# Fitting a nanobody to a cold shock domain

A small protein surface that mixes aromatic rings with acidic and basic side chains poses a chemical problem: a partner must cover the nonpolar parts without leaving charges stripped of water and unpaired. Here that surface belonged to a cold shock domain-containing protein from a Chloroflexota bacterium, and the binder was a nanobody with recognition loops CDR1, CDR2 and CDR3. All structures and binding changes were computed predictions, not measurements.

Target sequence: MAQGTISKLTDRGFGFIKQEDGTELFFHRSQVDGDAFDSLTQGQSVTYEKGMGQRSGKEEAQKVSPS

Starting nanobody: QVQLVESGGGLVQAGDSLRLSCAASGRTSDYYDNAWFRQAPGKEREFVAAIEFYDGSTYYADSVRGRFTISKDNAKNTVNLRMNSLKSEDTAIYYCAAGYGGSVDSLRKPDYYDYWGQGTQVTVSS

Computed backbone of the complex, before any changes:
């Protein structure tokens, strides 16, 4: 379980988390528990896991939850 | 920050093909939607083509559909525009652009894009 902050949210159903090392990590709304994607805000603290995205073939954030 | 540099422009004859390339540098460039715009003298900058980062969907202005192809090479951090069946009306400065997120409808709008190249001239003669 890693911690980060929301750096960007889009109306296309995805966002980015600023990780502790300063890099950004993509996440899709399907990786946010329940209906919480629409209630996330920029700058909000979240916990997440890193995993391989099936559609992108790249590392993405998974199991994203508000902290 | 992202920097974009276009190349591949030049003088060609109507009916010819040309391939433009846009080299991107900077952090997280893989997560940007990319587009080509063009501007002819005395006209406003107009949308040509876009490719969205997430699933690679492509979008084209009606005036170039079927003739131009946008593609992206994430390994080389380049965005390419293959232009076939060029017409004199295609003469313009072509600009590469990159933007971070947004809606599909915004992909056609210049204001969506945060980063722009300096442009490459394409001139199509008869």
């Amino acid at each position: 379980m890693a911690q980060g902050t929301i750096s960007k949210l889009t109306d296309r159903g995805f966002g980015f988390i600023k990780q502790e090392d300063g890099t950004e990590l993509f996440f899709h709304r399907s990786q946010v528990d329940g209906d919480a994607f629409d209630s996330l805000t920029q700058g909000q603290s979240v916990t997440y896991e890193k995993g391989m995205g099936q559609r992108s073939g790249k590392e993405e954030a998974q199991k994203v939850s508000p902290s | 920050q992202v920097q974009l540099v276009e190349s591949g422009g030049g003088l060609v004859q109507a009916g010819d093909s040309l391939r433009l390339s846009c080299a991107a540098s900077g952090r997280t460039s893989d997560y940007y939607d990319n587009a080509w715009f063009r501007q002819a003298p005395g006209k406003e900058r107009e949308f040509v083509a876009a490719i969205e980062f997430y699933d690679g969907s492509t979008y084209y202005a009606d005036s170039v559909r079927g003739r131009f192809t946008i593609s992206k090479d994430n390994a080389k951090n380049t965005v390419n525009l293959r232009m076939n069946s060029l017409k004199s009306e295609d003469t313009a400065i072509y600009y590469c652009a990159a933007g971070y997120g947004g809606s599909v409808d915004s992909l056609r709008k210049p204001d969506y894009y945060d980063y722009w190249g300096q442009g490459t001239q394409v001139t199509v003669s008869s």

A script chose the mutations, and each candidate was built on and compared with the working design, the best up to that point. Numbering ran sequentially along each chain, without an antibody scheme.

## p.Ser103Asn

Ser103 in CDR3 had no assignable partners, because the starting nanobody could not be placed reliably on the target. With asparagine, computed binding went up, and the candidate became the working design. Asn103 lay against target Asp11 and hydrogen-bonded to its backbone. The amide probably reached a backbone group that serine's shorter side chain could not.

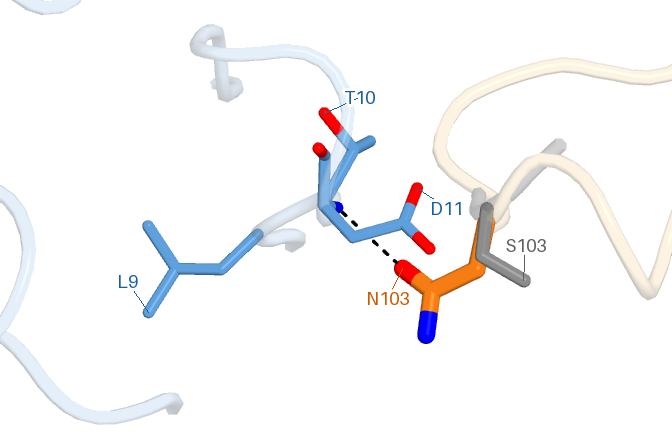
The p.Ser103Asn site, with the old side chain gray, the new one orange, and target Leu9, Thr10 and Asp11 blue. The close-ups each come from a single predicted structure, whose polar contacts are dashed; the text follows the consensus of the predictions, so the two can differ.

## p.Asp33Glu

Asp33 in CDR1 formed a salt bridge with target Arg12. The glutamate candidate came out behind in the prediction and was dropped. Glu33 kept the bridge and packed against the arginine. Elsewhere, binder Tyr100 gained a backbone hydrogen bond to target Lys8, while binder Tyr54 lost its bond to target His28. The extra methylene may have nudged neighbouring loops out of place.

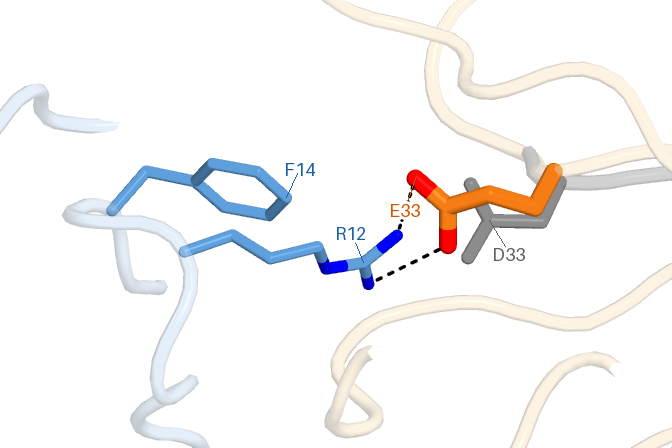
The p.Asp33Glu site with target Arg12 and Phe14.

## p.Tyr100Met

Tyr100 in CDR3 rested against target Lys8, Phe16 and Glu24, hydrogen-bonding to the last. Methionine left computed binding essentially unchanged, and tyrosine stayed. Met100 still touched Phe16 and Glu24, suggesting that neither the ring nor its hydrogen bond was essential.

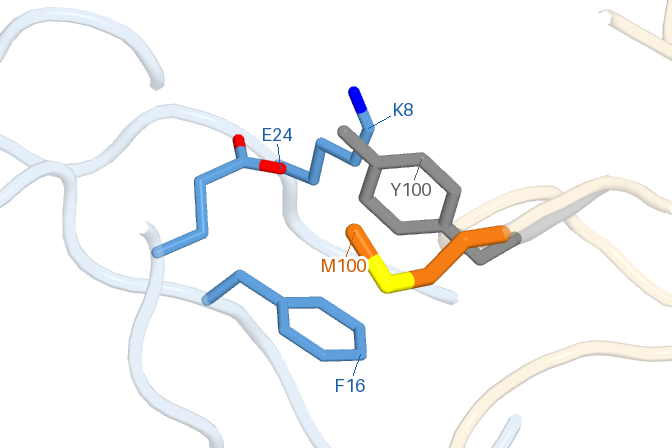
The p.Tyr100Met site with target Lys8, Phe16 and Glu24.

## p.Arg27Tyr + p.Tyr54Glu

Arg27 in CDR1 only grazed target Thr23. Tyr54 in CDR2 contacted target Phe14, Phe26, His28 and Arg55, with a hydrogen bond to His28 and a backbone bond to Arg55. By the model, the candidate was far less likely to bind, and it was discarded. No reliable complex emerged. A carboxylate would plausibly suit this aromatic patch poorly, although its effect was not isolated.

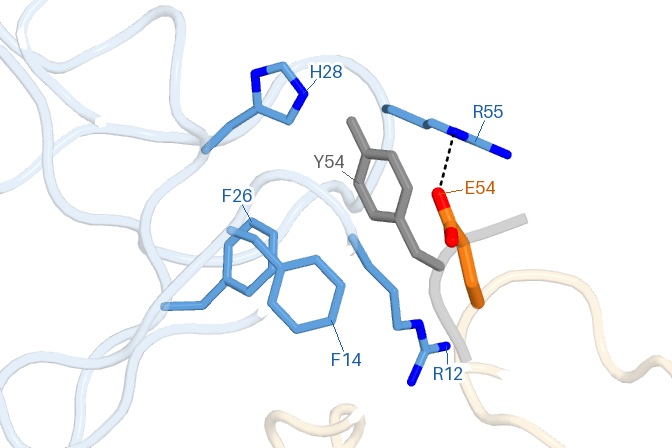
The p.Tyr54Glu site with target Phe14, Phe26, His28 and Arg55.

## p.Asp30His + p.Tyr100Lys

Asp30 in CDR1 made a salt bridge with target Lys58, while binder Tyr100 still met target Lys8, Phe16 and Glu24. This pair came out ahead in the prediction, and both mutations were kept. His30 leaned on Lys58 without the bridge, and Lys100 lay against Phe16 while pairing with Glu24. Lysine's hydrocarbon stem and charged tip may have suited a ring beside an acid, but either mutation could have supplied the gain.

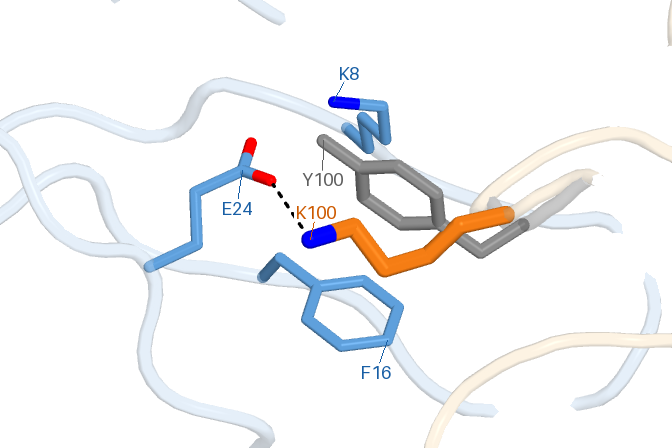
The p.Tyr100Lys site with target Lys8, Phe16 and Glu24.

## p.Lys100Tyr + p.Gly101Pro

In CDR3, Lys100 engaged target Phe16 and Glu24, and Gly101 brushed target Lys8, Leu9, Thr10 and Phe16. Computed binding went down sharply, leaving no dependable placement, and the working design stood. Because tyrosine had been tolerated at position 100 earlier, proline was the likelier cause. Its ring restricts the backbone and removes an amide hydrogen.

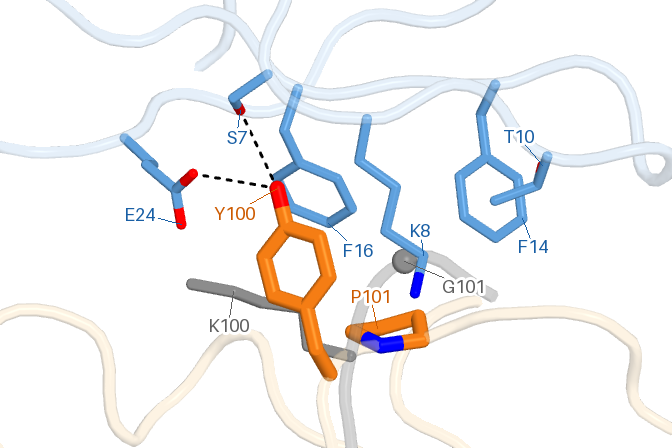
The p.Lys100Tyr + p.Gly101Pro sites with target Lys8, Thr10, Phe16 and Glu24.

## p.Glu52Asp + p.Phe53Leu

In CDR2, Glu52 formed a salt bridge with target Arg12, and Phe53 lay on target Phe14 and Phe26. The model rated the candidate more likely to bind, so it became the working design. Asp52 kept the bridge, while Leu53 had no persistent partner at this stage.

The nanobody also shifted. Its Tyr32 replaced its Tyr31 on target Phe16 and Phe26, and at target Lys58, binder Tyr31 gained a backbone hydrogen bond as binder His30 lost its packing. The smaller side chains may together have allowed better seating.

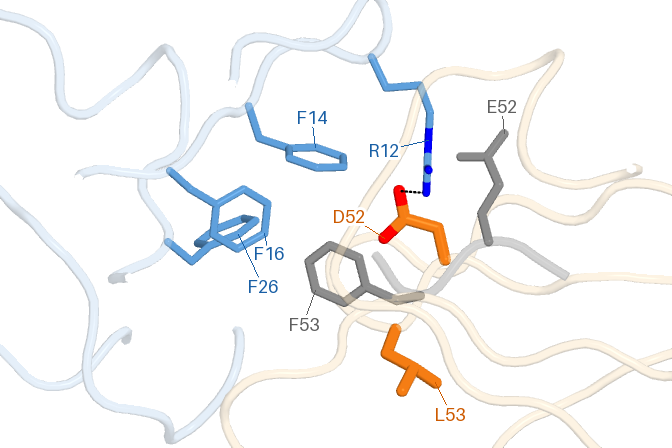
The p.Glu52Asp + p.Phe53Leu sites with target Arg12, Phe14, Phe16 and Phe26.

## p.Tyr32His + p.Tyr59Leu

Tyr32 in CDR1 touched target Phe16, Phe26 and Lys58 and hydrogen-bonded to target Glu60. Tyr59 in CDR2 skimmed target Arg12. The prediction put this candidate behind, and it was set aside. Leu59 made no lasting contact, and His32 held the phenylalanines but lost Lys58 and Glu60. Histidine's shorter reach may have been responsible, even though binder Lys100 regained contact with Phe16.

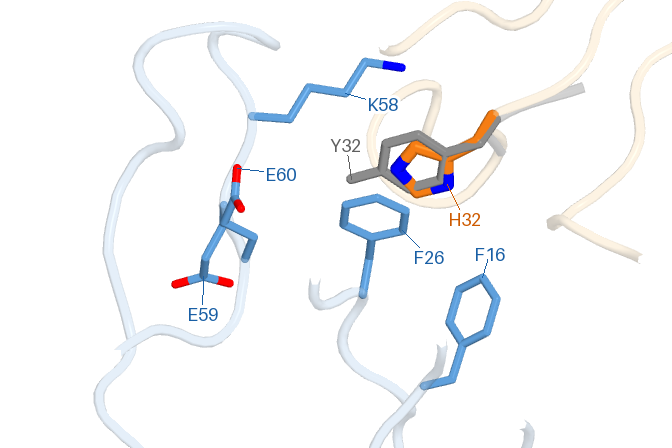
The p.Tyr32His site with target Phe16, Phe26, Lys58 and Glu60.

## p.Val104Leu

Val104 in CDR3 sat against target Asp11 and Arg12, with a backbone hydrogen bond to Asp11. Leucine came out about level in the prediction and was not adopted. It reproduced the same contacts, so the additional carbon apparently offered little.

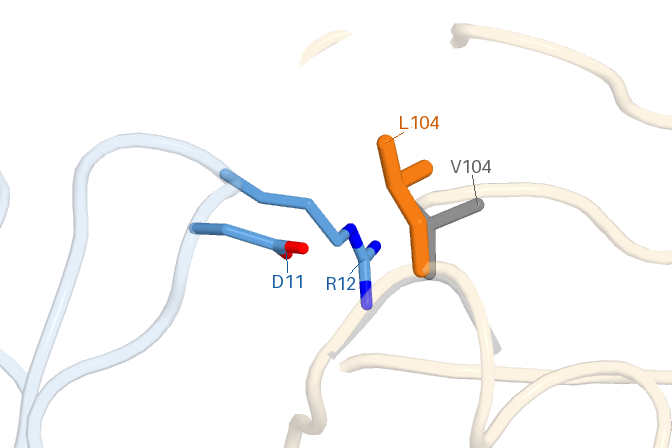
The p.Val104Leu site with target Asp11 and Arg12.

## p.Ser29Trp + p.Tyr54His + p.Asn103Lys + p.Leu107Asp

Ser29 in CDR1 lightly touched target Lys58, and Tyr54 in CDR2 covered target Phe26, His28 and Arg55. In CDR3, Asn103 bonded to the backbone of target Asp11, and Leu107 rested on target Arg12. Computed binding fell steeply, and the candidate was rejected. The model found no convincing complex. Losing the Asn103 amide or the nonpolar packing could have mattered, but the causes were inseparable.

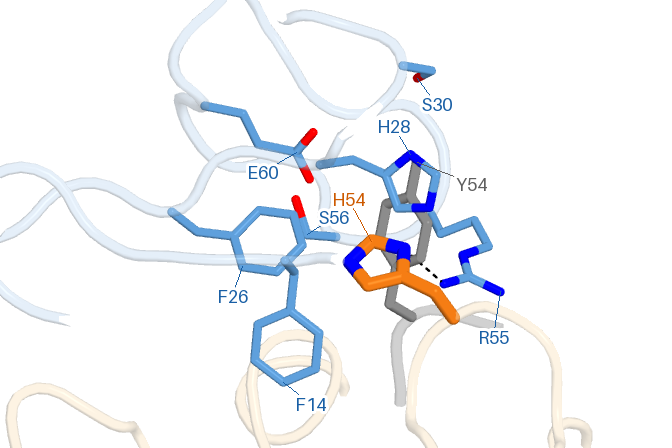
The p.Tyr54His site with target Phe14, Phe26, His28 and Arg55.

## p.Gly102Phe + p.Val104Trp

Binder Gly102 and Val104 made backbone hydrogen bonds to target Arg12 and Asp11, respectively, and the valine packed against both. This candidate came out far behind in the prediction and was not kept. Its position on the target was uncertain. Large rings probably crowded a stretch where the CDR3 backbone had to approach closely, although the more modest Leu104 had fitted.

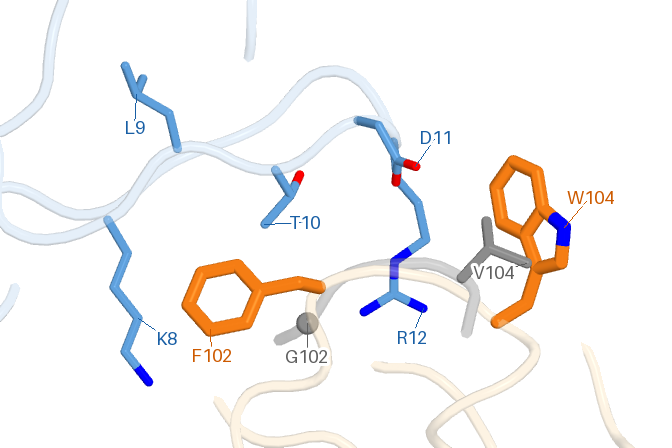
The p.Gly102Phe + p.Val104Trp sites with target Thr10, Asp11 and Arg12.

## p.Tyr31Val + p.Tyr32Asp + p.Lys100His + p.Leu107Glu

Binder Tyr31 had a backbone hydrogen bond to target Lys58, and its neighbour Tyr32 met target Phe16, Phe26, Lys58 and Glu60. Binder Lys100 paired with target Glu24, while binder Leu107 lay on target Arg12. Binding became much less likely, by the model, and none of the mutations was retained. No trustworthy structure resulted. Putting acids at packing positions, while weakening the positive charge beside Glu24, may have removed too much support.

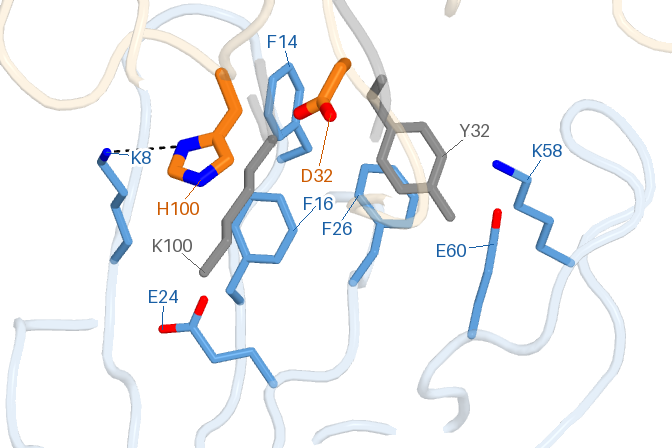
The p.Tyr32Asp + p.Lys100His sites with target Phe16, Glu24, Phe26 and Glu60.

## p.Gly56Glu + p.Val104Leu + p.Asp105Ser + p.Lys109Arg

Gly56 in CDR2 and Asp105 and Lys109 in CDR3 had no stable target partners, whereas binder Val104 contacted target Asp11 and Arg12. Computed binding went up, and all four mutations entered the working design. Leu104 kept the backbone bond to Asp11 and the packing on Arg12, while the other new residues remained without steady contacts.

In CDR1, Ser29 now packed against target Glu59 and hydrogen-bonded to it, including backbone to backbone. Binder Tyr31 lost its backbone bond to target Lys58, and binder Tyr32 left target Phe16 and Phe26. Since p.Val104Leu alone had been neutral, the gain probably involved the other mutations acting indirectly, though the contacts did not reveal how.

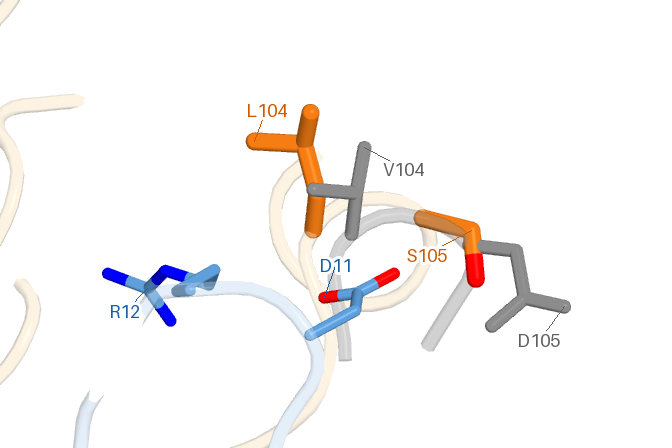
The p.Val104Leu + p.Asp105Ser sites with target Asp11 and Arg12.

## p.Tyr31Lys + p.Gly102Asn + p.Asn103Thr + p.Leu107Gly

Binder Tyr31 now lay against target Phe26, Ser56 and Lys58, hydrogen-bonding to target Ser56 and Glu60. Binder Gly102, Asn103 and Leu107 held the target loop at Asp11 and Arg12. The prediction placed the candidate far behind, with no credible arrangement, and it was dropped. Disturbing CDR1 and CDR3 together probably weakened both footholds, but no single mutation could be blamed.

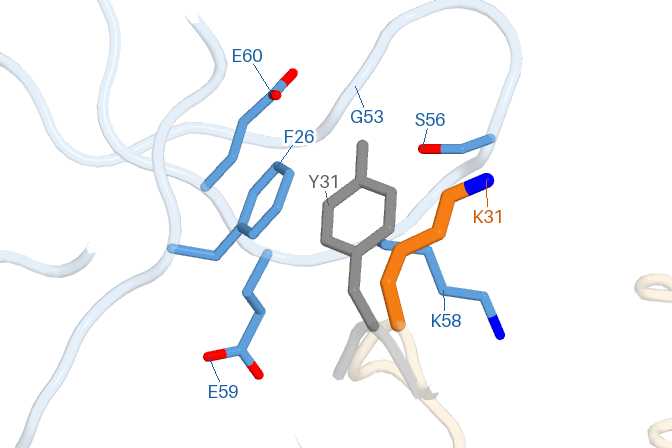
The p.Tyr31Lys site with target Phe26, Ser56, Lys58 and Glu60.

## p.Asp52Val + p.Lys100His

Binder Asp52 formed a salt bridge with target Arg12, while binder Lys100 by now only grazed target Phe16. A large drop in computed binding followed, and the working design was unchanged. His100 packed against Phe16, but Val52 scarcely reached Arg12, and binder Leu107 also lost its hold on that arginine. The missing salt bridge seemed the likelier cause, although histidine was never tested alone.

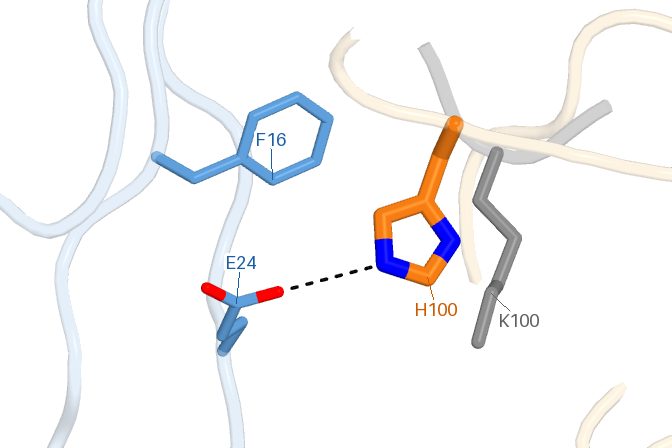
The p.Lys100His site with target Phe16 and Glu24.

## p.Thr28Gln + p.Gly101Met

Thr28 in CDR1 and Gly101 in CDR3 made backbone hydrogen bonds to target Lys58 and Lys8, respectively. The model judged this candidate far less likely to bind, and it was discarded. Met101 reached target Phe14, Phe16 and Phe26, and binder Tyr54 gained contact with target Arg55. However, the original backbone bonds vanished, Gln28 had no regular partner, and binder Ser29 released target Glu59. The new hydrophobic packing apparently could not repay the lost hydrogen bonds.

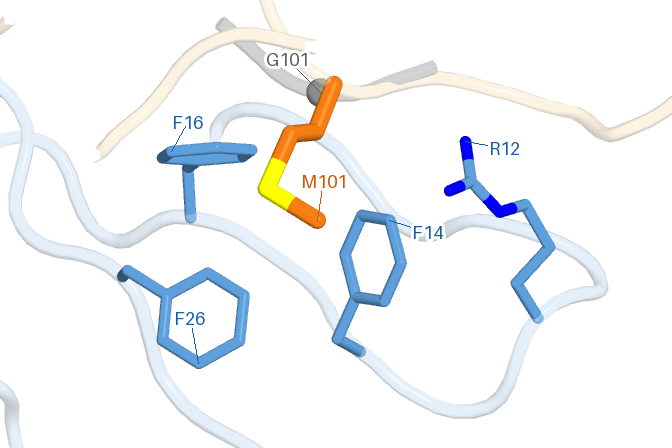
The p.Gly101Met site with target Phe14, Phe16 and Phe26.

## p.His30Arg + p.Asp33Trp

In CDR1, His30 brushed target Lys58 and Glu59, and Asp33 paired with target Arg12. Computed binding went down greatly, and neither mutation was kept. The nanobody could no longer be positioned with confidence. Replacing the arginine's acidic partner with a bulky indole was a plausible cause, though binder Arg30 might also have been repelled by Lys58.

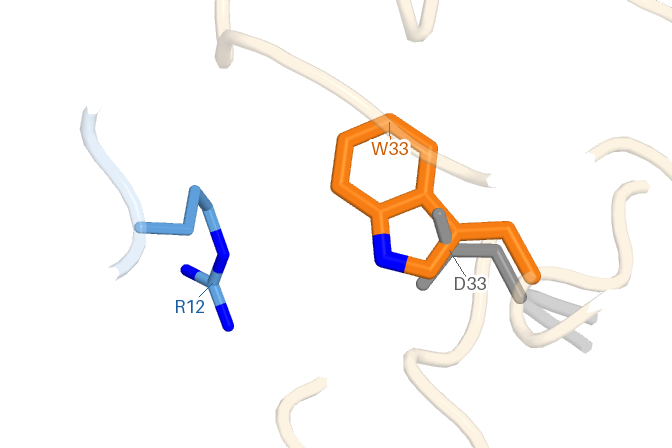
The p.Asp33Trp site with target Arg12.

## The resulting design

The best design combined p.Asp30His + p.Glu52Asp + p.Phe53Leu + p.Gly56Glu + p.Tyr100Lys + p.Ser103Asn + p.Val104Leu + p.Asp105Ser + p.Lys109Arg. It came out far ahead of the starting nanobody in the prediction, with a confidently modelled interface.

Final sequence: QVQLVESGGGLVQAGDSLRLSCAASGRTSHYYDNAWFRQAPGKEREFVAAIDLYDESTYYADSVRGRFTISKDNAKNTVNLRMNSLKSEDTAIYYCAAGKGGNLSSLRRPDYYDYWGQGTQVTVSS

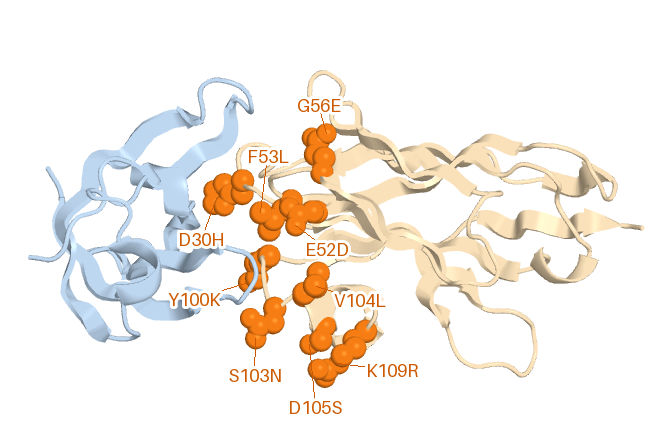
The final complex, with the target pale blue, the binder pale orange, and side chains that differ from the start as orange spheres.

## What the target asked of a binder

Around target Arg12, the predictions favored short acids at binder positions 33 and 52, with Leu104 and Leu107 supplying aliphatic packing. Valine had served about equally at 104. They also favored a compact CDR3, in which Gly101, Gly102 and Leu104 made backbone hydrogen bonds to target Lys8, Arg12 and Asp11, respectively. Binder Asn103, bonded to the Asp11 backbone, was the only gain traced to a single mutation.

On the aromatic patch, the favored side chains were nonpolar or aromatic. Binder Leu53 ultimately covered target Phe14 and Phe26, binder Tyr54 met target Phe26 and His28, and binder Tyr31 combined packing on Phe26 with hydrogen bonds to target Ser56 and Glu60. The binder's small polar Thr28 and Ser29 secured the target strand at Lys58 and Glu59.

The predictions disfavored lengthening binder Asp33. They also went against candidates that removed the acid at binder position 33 or 52, put bulk or proline at 101 or 102, or introduced charge at 31, 32, 54 or 107. Those latter warnings came from combined mutations, so they applied more firmly to the pattern than to any one residue.